The target is the glycine cleavage system H protein from Pseudomonadota.

Target sequence: MSASLPTDRRFSETHQWARLQDDGLIQVGITDHAQEALGDVVFVELPQQGQLLEAGLSFCTIESVKTASDVHAPVSGEIVSVNESLDDEPEALNDAPWETWLVVVKAEHPEEAMSALMDTSTYQSVLDD

Starting minibinder sequence: PPGRPMTEASTRALFNRMTPRQRERLMVIHRRVLARLKPKAAPGDVEAVERALRDQRGAVRARVLLREIQEKQ

Computed backbone of the complex, before any changes:
Amino acid sequence: MSASLPTDRRFSETHQWARLQDDGLIQVGITDHAQEALGDVVFVELPQQGQLLEAGLSFCTIESVKTASDVHAPVSGEIVSVNESLDDEPEALNDAPWETWLVVVKAEHPEEAMSALMDTSTYQSVLDD
Amino acid sequence: PPGRPMTEASTRALFNRMTPRQRERLMVIHRRVLARLKPKAAPGDVEAVERALRDQRGAVRARVLLREIQEKQ
């Protein structure tokens, strides 16, 4: 299905990606593996701007035709932006998971937060198991 | 992910939380799903979904039927 994994971001064991931006903020989304497992997304229960995330805890729910699933924060920090386009086009998560972020997070120490996540080769190993 | 299966009750609860625009998007998405499933689906199943999708009041029924068709494939 999908070709190679992107190399510009890091990954969690629960299949979220985090991409560090030039301004030090971190974009968060779900991987292609995650959207495939969900099936056709119909609704995203987006969190609120200003909400504090704790790595590993649920911050968002994605609902599909077949399942509802929690999305776990890959990093701790404050949500500074929420992708409200998902209210109108939730299927973007299926169509373009690598381009469709859920939230942008301000972490206290973004480089440290990113270093706790898997790089592409490590995540590929998780998918291959 | 190991999500929870959507039931009729959970689908109705979701539908009730949606705005009118989100309900319109739900109908569009359900038609897209039907189109994808249609080549392998029984004609009677397709007709049942098409009847349910004639208006938004059938969205909950359509979702249940679509899930059943998908499970058969």
């Amino acid at each position: 299905m999908s070709a190679s994994l992107p190399t510009d971001r890091r990954f969690s064991e629960t299949h979220q990606w985090a991409r560090l931006q030039d301004d030090g903020l971190i974009q968060v989304g779900i991987t292609d593996h995650a959207q495939e497992a969900l099936g056709d997304v119909v609704f995203v229960e987006l969190p609120q701007q200003g909400q504090l995330l704790e790595a590993g805890l649920s911050f968002c729910t994605i609902e599909s035709v077949k399942t509802a699933s929690d999305v776990h924060a890959p990093v701790s920090g404050e949500i500074v932006s929420v992708n409200e386009s998902l209210d109108d086009e939730p299927e973007a998560l299926n169509d373009a998971p690598w381009e469709t972020w859920l939230v942008v997070v301000k972490a206290e120490h973004p480089e440290e937060a990113m270093s706790a996540l898997m790089d592409t080769s490590t995540y590929q190993s998780v998918l291959d198991d | 992910p190991p999500g929870r299966p959507m039931t009729e009750a959970s689908t109705r609860a979701l539908f009730n939380r949606m705005t009118p625009r989100q309900r319109e998007r739900l109908m569009v998405i359900h038609r897209r799903v039907l189109a994808r499933l249609k080549p392998k689906a029984a004609p009677g199943d397709v007709e049942a979904v098409e009847r349910a999708l004639r208006d938004q009041r059938g969205a909950v029924r359509a979702r249940v039927l679509l899930r059943e068709i998908q499970e058969k494939q």

All structures and binding effects described here are computed predictions, not measurements.

What happens when the binder takes R25Y in helix 2 and L66F in helix 4? The pair is predicted to impair binding severely. Binder R25 forms a salt bridge with target E91 and hydrogen-bonds to the backbone of target D88, whereas binder L66 only grazes target V65. Losing a positive charge beside these acidic residues is a plausible cause, but the variant cannot be placed reliably, so its contacts are unknown.

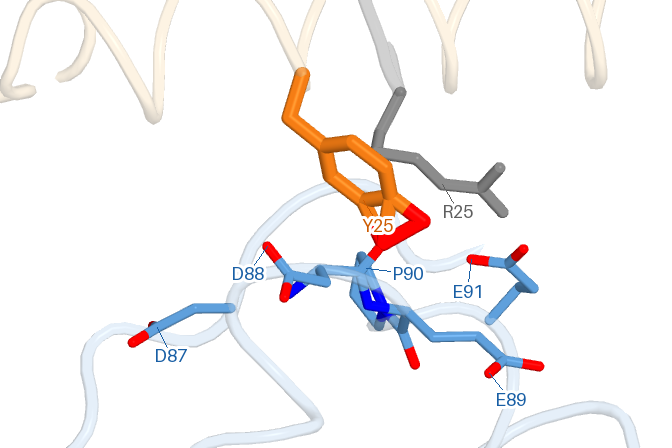
Binder R25Y near target D88 and E91, with the old side chain in gray, the new one in orange and target residues in blue. Each close-up shows one of several predicted models, with close polar atoms joined by dashes; the description keeps to bonds found in a majority of the models.

How does the starting design respond to L26F and K40R, both in helix 2? This trial is predicted to improve binding, and the variant becomes the parent sequence. Binder F26 rests against target V42 as leucine did, and neither residue at binder position 40 keeps a steady target contact. Elsewhere, binder H30 meets target V65 and binder R63 hydrogen-bonds to the backbone of target T67, while binder M6 loses its hold on target K66 and T67. Neither substitution can be credited alone.

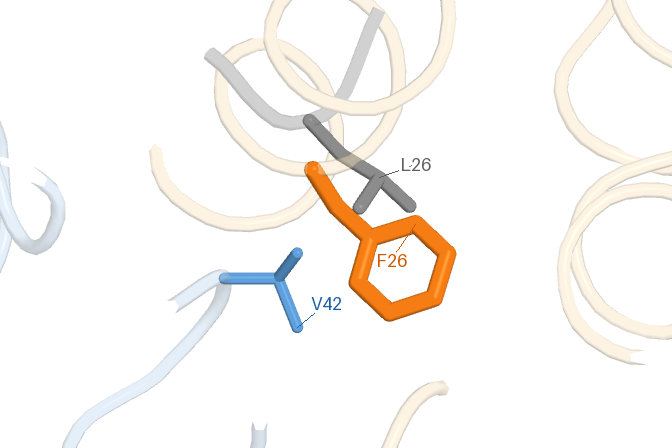
Binder L26F beside target V42.

What follows from M6W in the binder's N-terminal loop together with I29Y in helix 2? A large impairment of binding is predicted. Binder W6 gains hydrogen bonds to the backbone of target S64 and V65, but binder H30 and R63 lose contacts with that valine. Binder Y29 keeps target V42 and gives up target P90. The larger rings may disturb the fit of their neighbours.

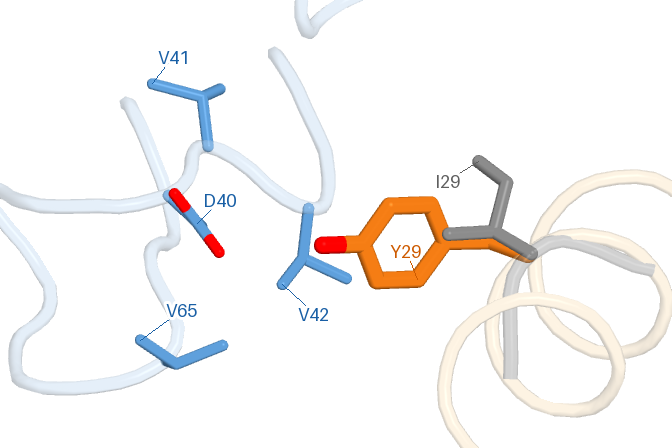
Binder I29Y near target D40, V41, V42 and V65, with the old binder laid onto the new pose.

What does L14Y, in binder helix 1, do by itself? It is predicted to impair binding sharply. Leucine lies against target F43 and E63, and tyrosine keeps both while also reaching target T61. The contacts show no obvious loss, though the site may suit a compact aliphatic side chain better than a bulky ring with a hydroxyl.

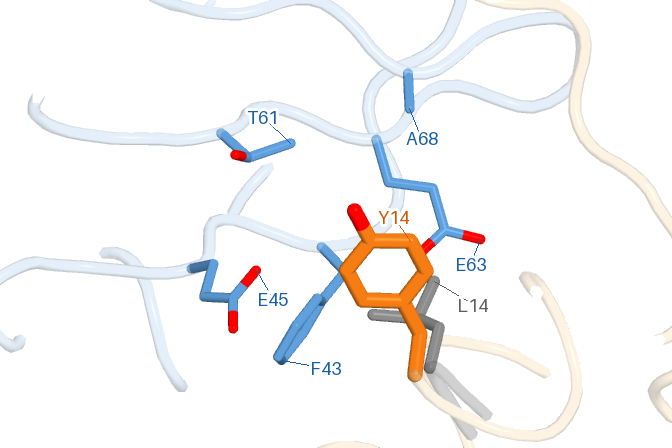
Binder L14Y among target F43, T61 and E63.

How does the binder fare with L14V plus R63Y in helix 4? Predicted binding is greatly impaired. Binder V14 retains leucine's partners. Binder Y63 still touches target V65, but lacks arginine's salt bridge to target E63 and its hydrogen bonds to the backbone of target S64, V65 and T67. Valine may fill its site less well, or tyrosine may fit awkwardly; the trial cannot separate the two.

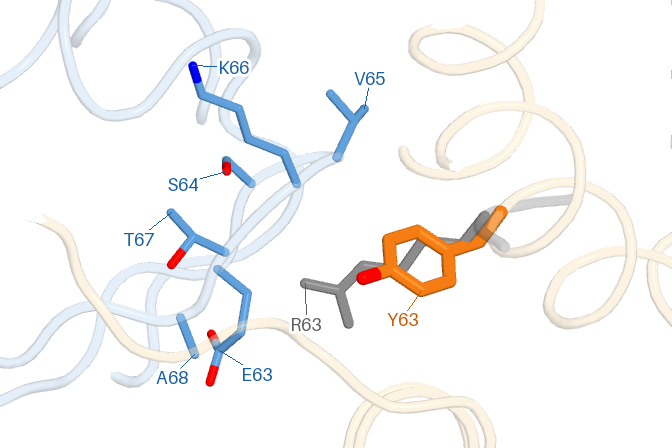
Binder R63Y beside the target stretch from E63 to A68.

What is the effect of pairing I29K with R63W in the binder? These substitutions are predicted to impair binding heavily. Binder K29 keeps target V42 but loses target P90, and binder W63 retains only a hydrogen bond to the backbone of target V65. Binder V33 also parts from target D40. A charge may be unwelcome where isoleucine covered nonpolar surface, although the tryptophan could contribute too.

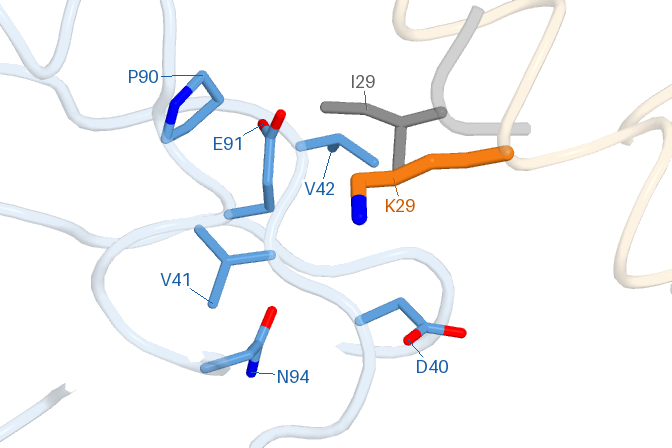
Binder I29K near target V42, P90 and E91.

What if the binder carries M6E and F26I? The combination is predicted to impair binding. Binder M6 only brushes the target in the parent sequence, whereas E6 touches target T67 and sits close to target E63, where like charges may repel. Binder I26 keeps the contact with target V42, but binder H30 loses both that residue and target V65.

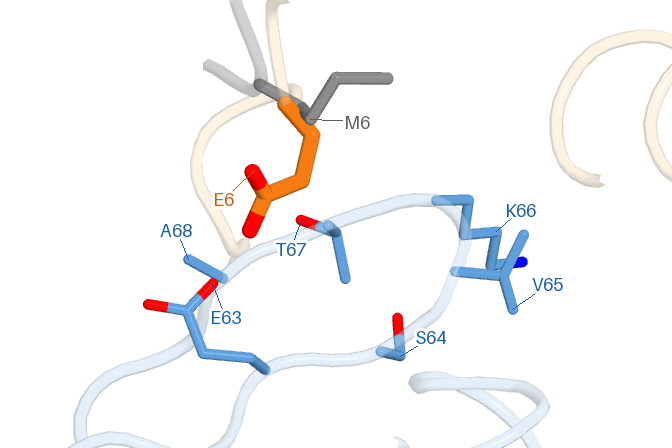
Binder M6E near target E63, K66 and T67.

How do R63M and Q70K, both in binder helix 4, affect the design? Binding is predicted to be impaired. Binder M63 stays against target V65 without arginine's polar bonds, while binder M6 regains its backbone hydrogen bond with target K66. Binder Q70 skims target D40, V65 and K66, and its replacement finds no lasting partner. Either change could be responsible on this evidence.

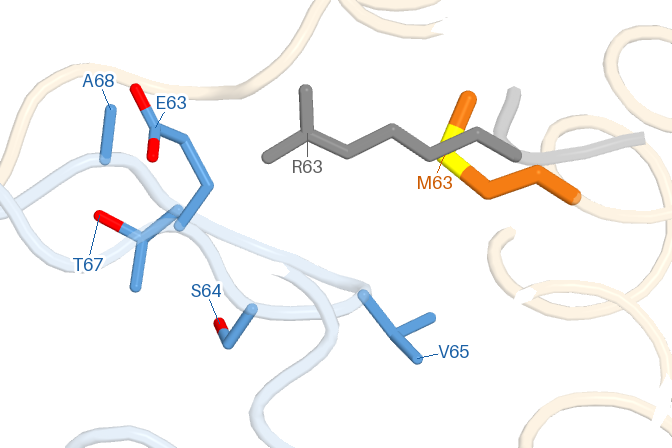
Binder R63M near target E63, S64, V65 and T67.

What comes of M18D, in the loop after binder helix 1, with R36L in helix 2? This trial is predicted to impair binding severely. In the parent sequence, binder M18 leans on target F43 and binder R36 forms a salt bridge with target D40. The variant has no dependable modelled placement. Putting a carboxylate against an aromatic ring and removing a charge pair could each be costly.

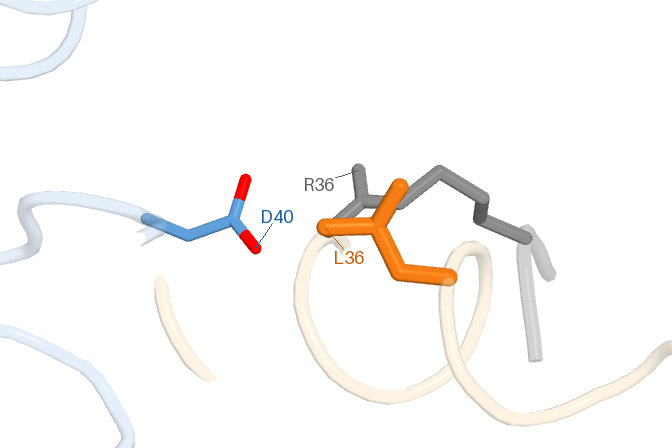
Binder R36L beside target D40, with the variant laid onto the earlier design's pose.

What does T19S do in that same binder loop? It is predicted to leave binding essentially unchanged, and the parent sequence stays as it is. Neither threonine nor serine engages the target consistently, so the missing methyl group probably matters little.

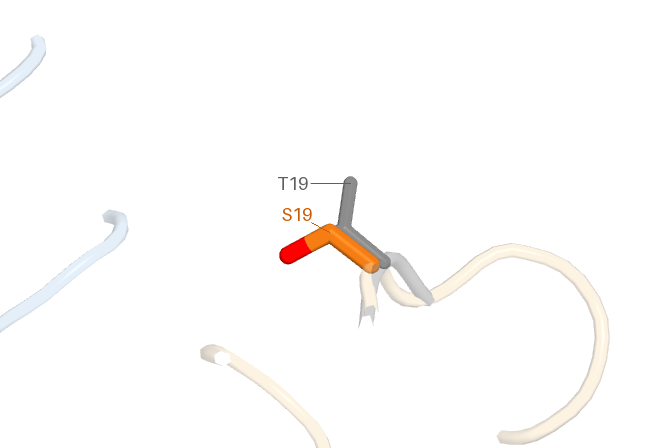
Binder T19S, with no target residue close enough to be drawn.

How do F26Q and R63K work together in the binder? They are predicted to impair binding. Binder K63 preserves the salt bridge to target E63 and the contact with target V65, but not arginine's hydrogen bonds to the backbone. Binder Q26 still meets target V42, yet binder I29 loses target P90 and binder H30 loses target V42 and V65. Polar glutamine may be a poor match for this hydrophobic patch.

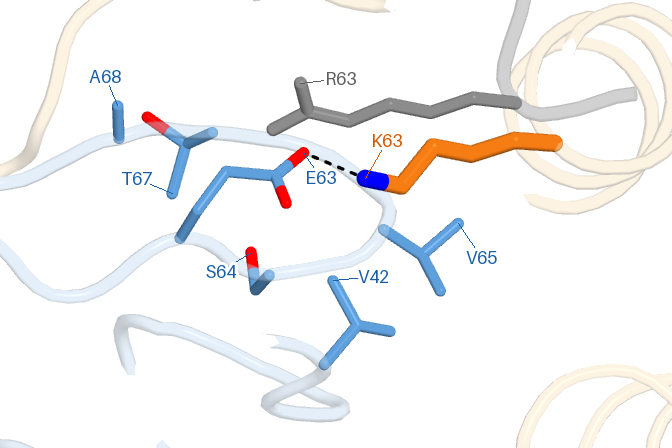
Binder R63K near target E63, S64, V65 and T67.

What happens with binder R63M alone? Predicted binding stays about the same, so the substitution is not kept. Methionine holds on to target V65 while giving up the salt bridge and hydrogen bonds. Binder M6 may compensate, since it gains contacts with target E63 and K66, including a backbone hydrogen bond to the latter. This result points to Q70K as the liability in the earlier pair.

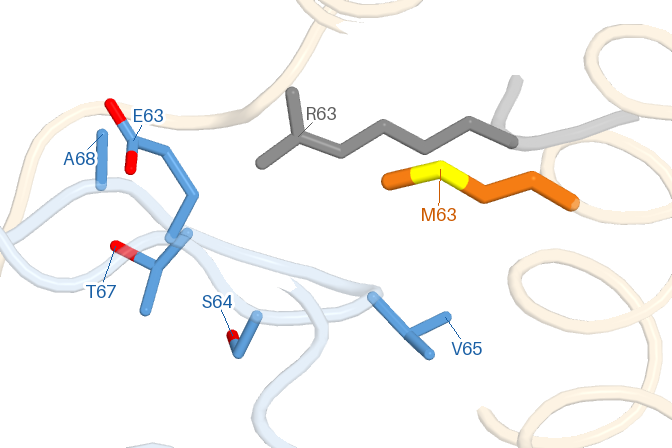
Binder R63M beside target E63, V65 and A68.

What results from R17Q in binder helix 1 combined with F26V? The prediction is impaired binding. Binder R17 forms a salt bridge with target E45, which glutamine scarcely reaches, and binder V26 is left with only a glancing touch on target V42. Binder Q22 also loses target F43. Both replacements may be too short for their sites, and glutamine lacks the complementary charge.

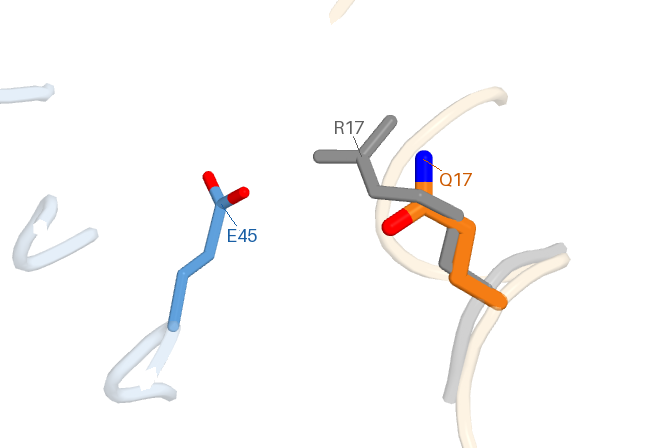
Binder R17Q beside target E45.

What if R63M is accompanied by T11S in binder helix 1? Together they are predicted to improve binding, and both enter the parent sequence. Binder M63 again keeps only target V65, while binder M6 settles against target K66 and T67 and regains its backbone hydrogen bond. Since R63M alone is neutral, T11S appears to matter, at least in this combination. The contacts do not explain how, as neither residue at position 11 steadily touches the target.

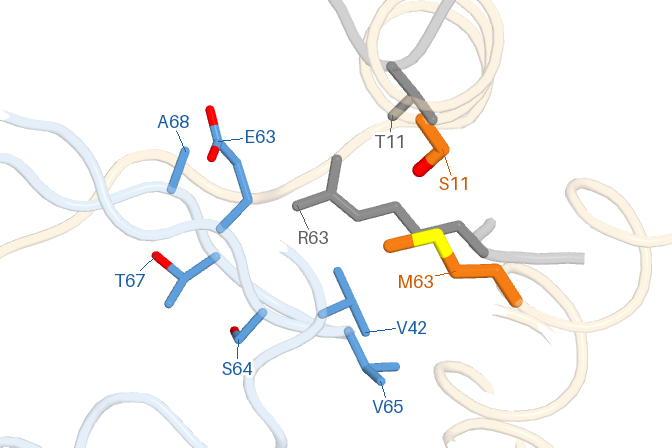
Binder R63M and T11S, with target residues including E63, V65 and T67.

How does this parent sequence respond to L14K and R17M? The substitutions are predicted to impair binding greatly. Binder K14 takes over the salt bridges to target E45 and E63 that binder R17 made, and M17 has no stable contact. However, target F43 loses both the binder's leucine and its Q22. Relocating the positive charge apparently cannot make up for uncovering that aromatic ring.

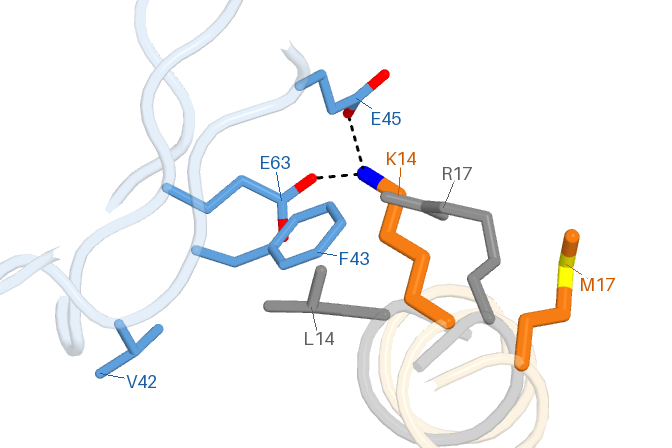
Binder L14K and R17M near target F43, E45 and E63.

What do M6Q in the binder's loop and V33K in helix 2 bring? They are predicted to impair binding by a wide margin. Binder Q6 keeps methionine's contacts and adds hydrogen bonds to target E63 and the backbone of target S64. Binder K33 hardly reaches target D40, where valine sat in contact, and binder R67 loses target V65 and K66. The new hydrogen bonds may not repay the lost packing and the cost of stripping water from polar groups.

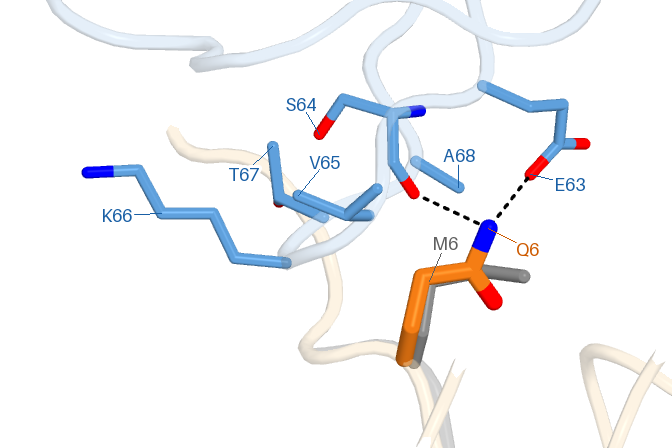
Binder M6Q along the target stretch from E63 to A68.

What happens when F26L restores the binder's original leucine? This is predicted to improve binding greatly, and the variant becomes the parent sequence. Both side chains touch target V42. Binder M6 gains target V65, binder H30 loses target V42 and V65, and binder R32 trades its salt bridge with target E91 for simple contact. These shifts do not readily explain the size of the gain, though leucine may fit more comfortably. The earlier benefit of L26F with K40R may therefore have come from K40R, or depended on the surrounding sequence.

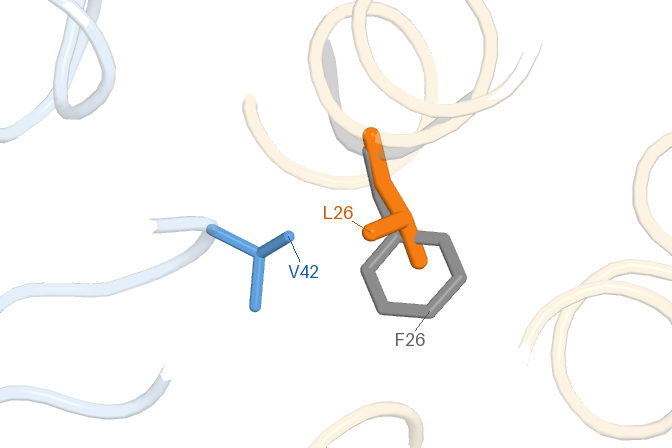
Binder F26L beside target V42.

What is the outcome of G3F near the binder's N terminus with Q70R in helix 4? Binding is predicted to be strongly impaired. Glycine makes only faint contact, whereas binder F3 lies against target A37, L38, T67 and S69. Binder R70 replaces a lightly touching glutamine with a positive charge near target K66. Repulsion would fit the suspicion about Q70K, but losing glycine's flexibility could also hurt.

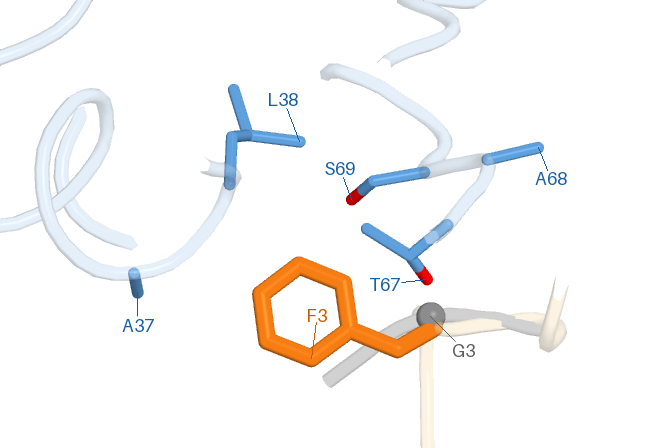
Binder G3F among target A37, L38, T67 and S69.

The best design carries T11S, K40R and R63M, and is predicted to bind far better than the starting minibinder.

Final sequence: PPGRPMTEASSRALFNRMTPRQRERLMVIHRRVLARLKPRAAPGDVEAVERALRDQRGAVRAMVLLREIQEKQ

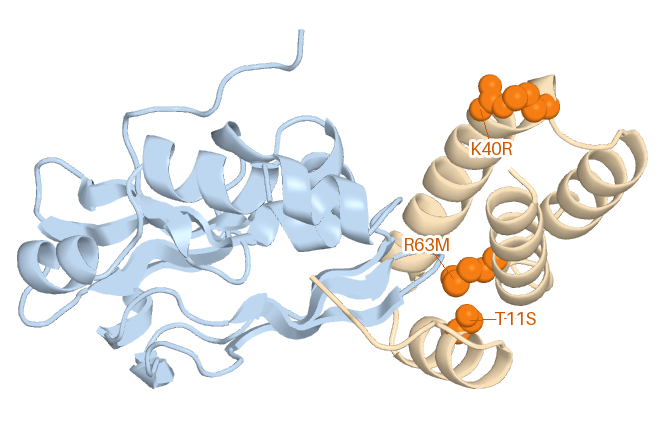
The whole final complex, with the target in pale blue, the binder in pale orange and the side chains that differ from the start as orange spheres.

The predictions favor a binder that covers target V42 and F43 with medium-sized nonpolar side chains, here L14, M18, L26 and I29, supported by Q22. The evidence is clearest at binder positions 14 and 26, where leucine outperforms the aromatic residue tried. Around this core, the favored design pairs arginines with the target's acidic residues: binder R17 with E45 and E63, R21 with D88, R25 with E91, R32 with D95, and R36 with D40, which binder V33 also touches.

Along target V65 to A68, the predictions favor backbone hydrogen bonds from binder R4 and M6, with binder M63 and R67 alongside. They also favor keeping binder S11 and R40, although neither has a steady target contact. Variants fare worse with charged or polar residues in the core, bulky rings at binder positions 3, 6, 29 or 63, an acid near target E63, or a positive charge at binder position 70, though these warnings come from paired substitutions.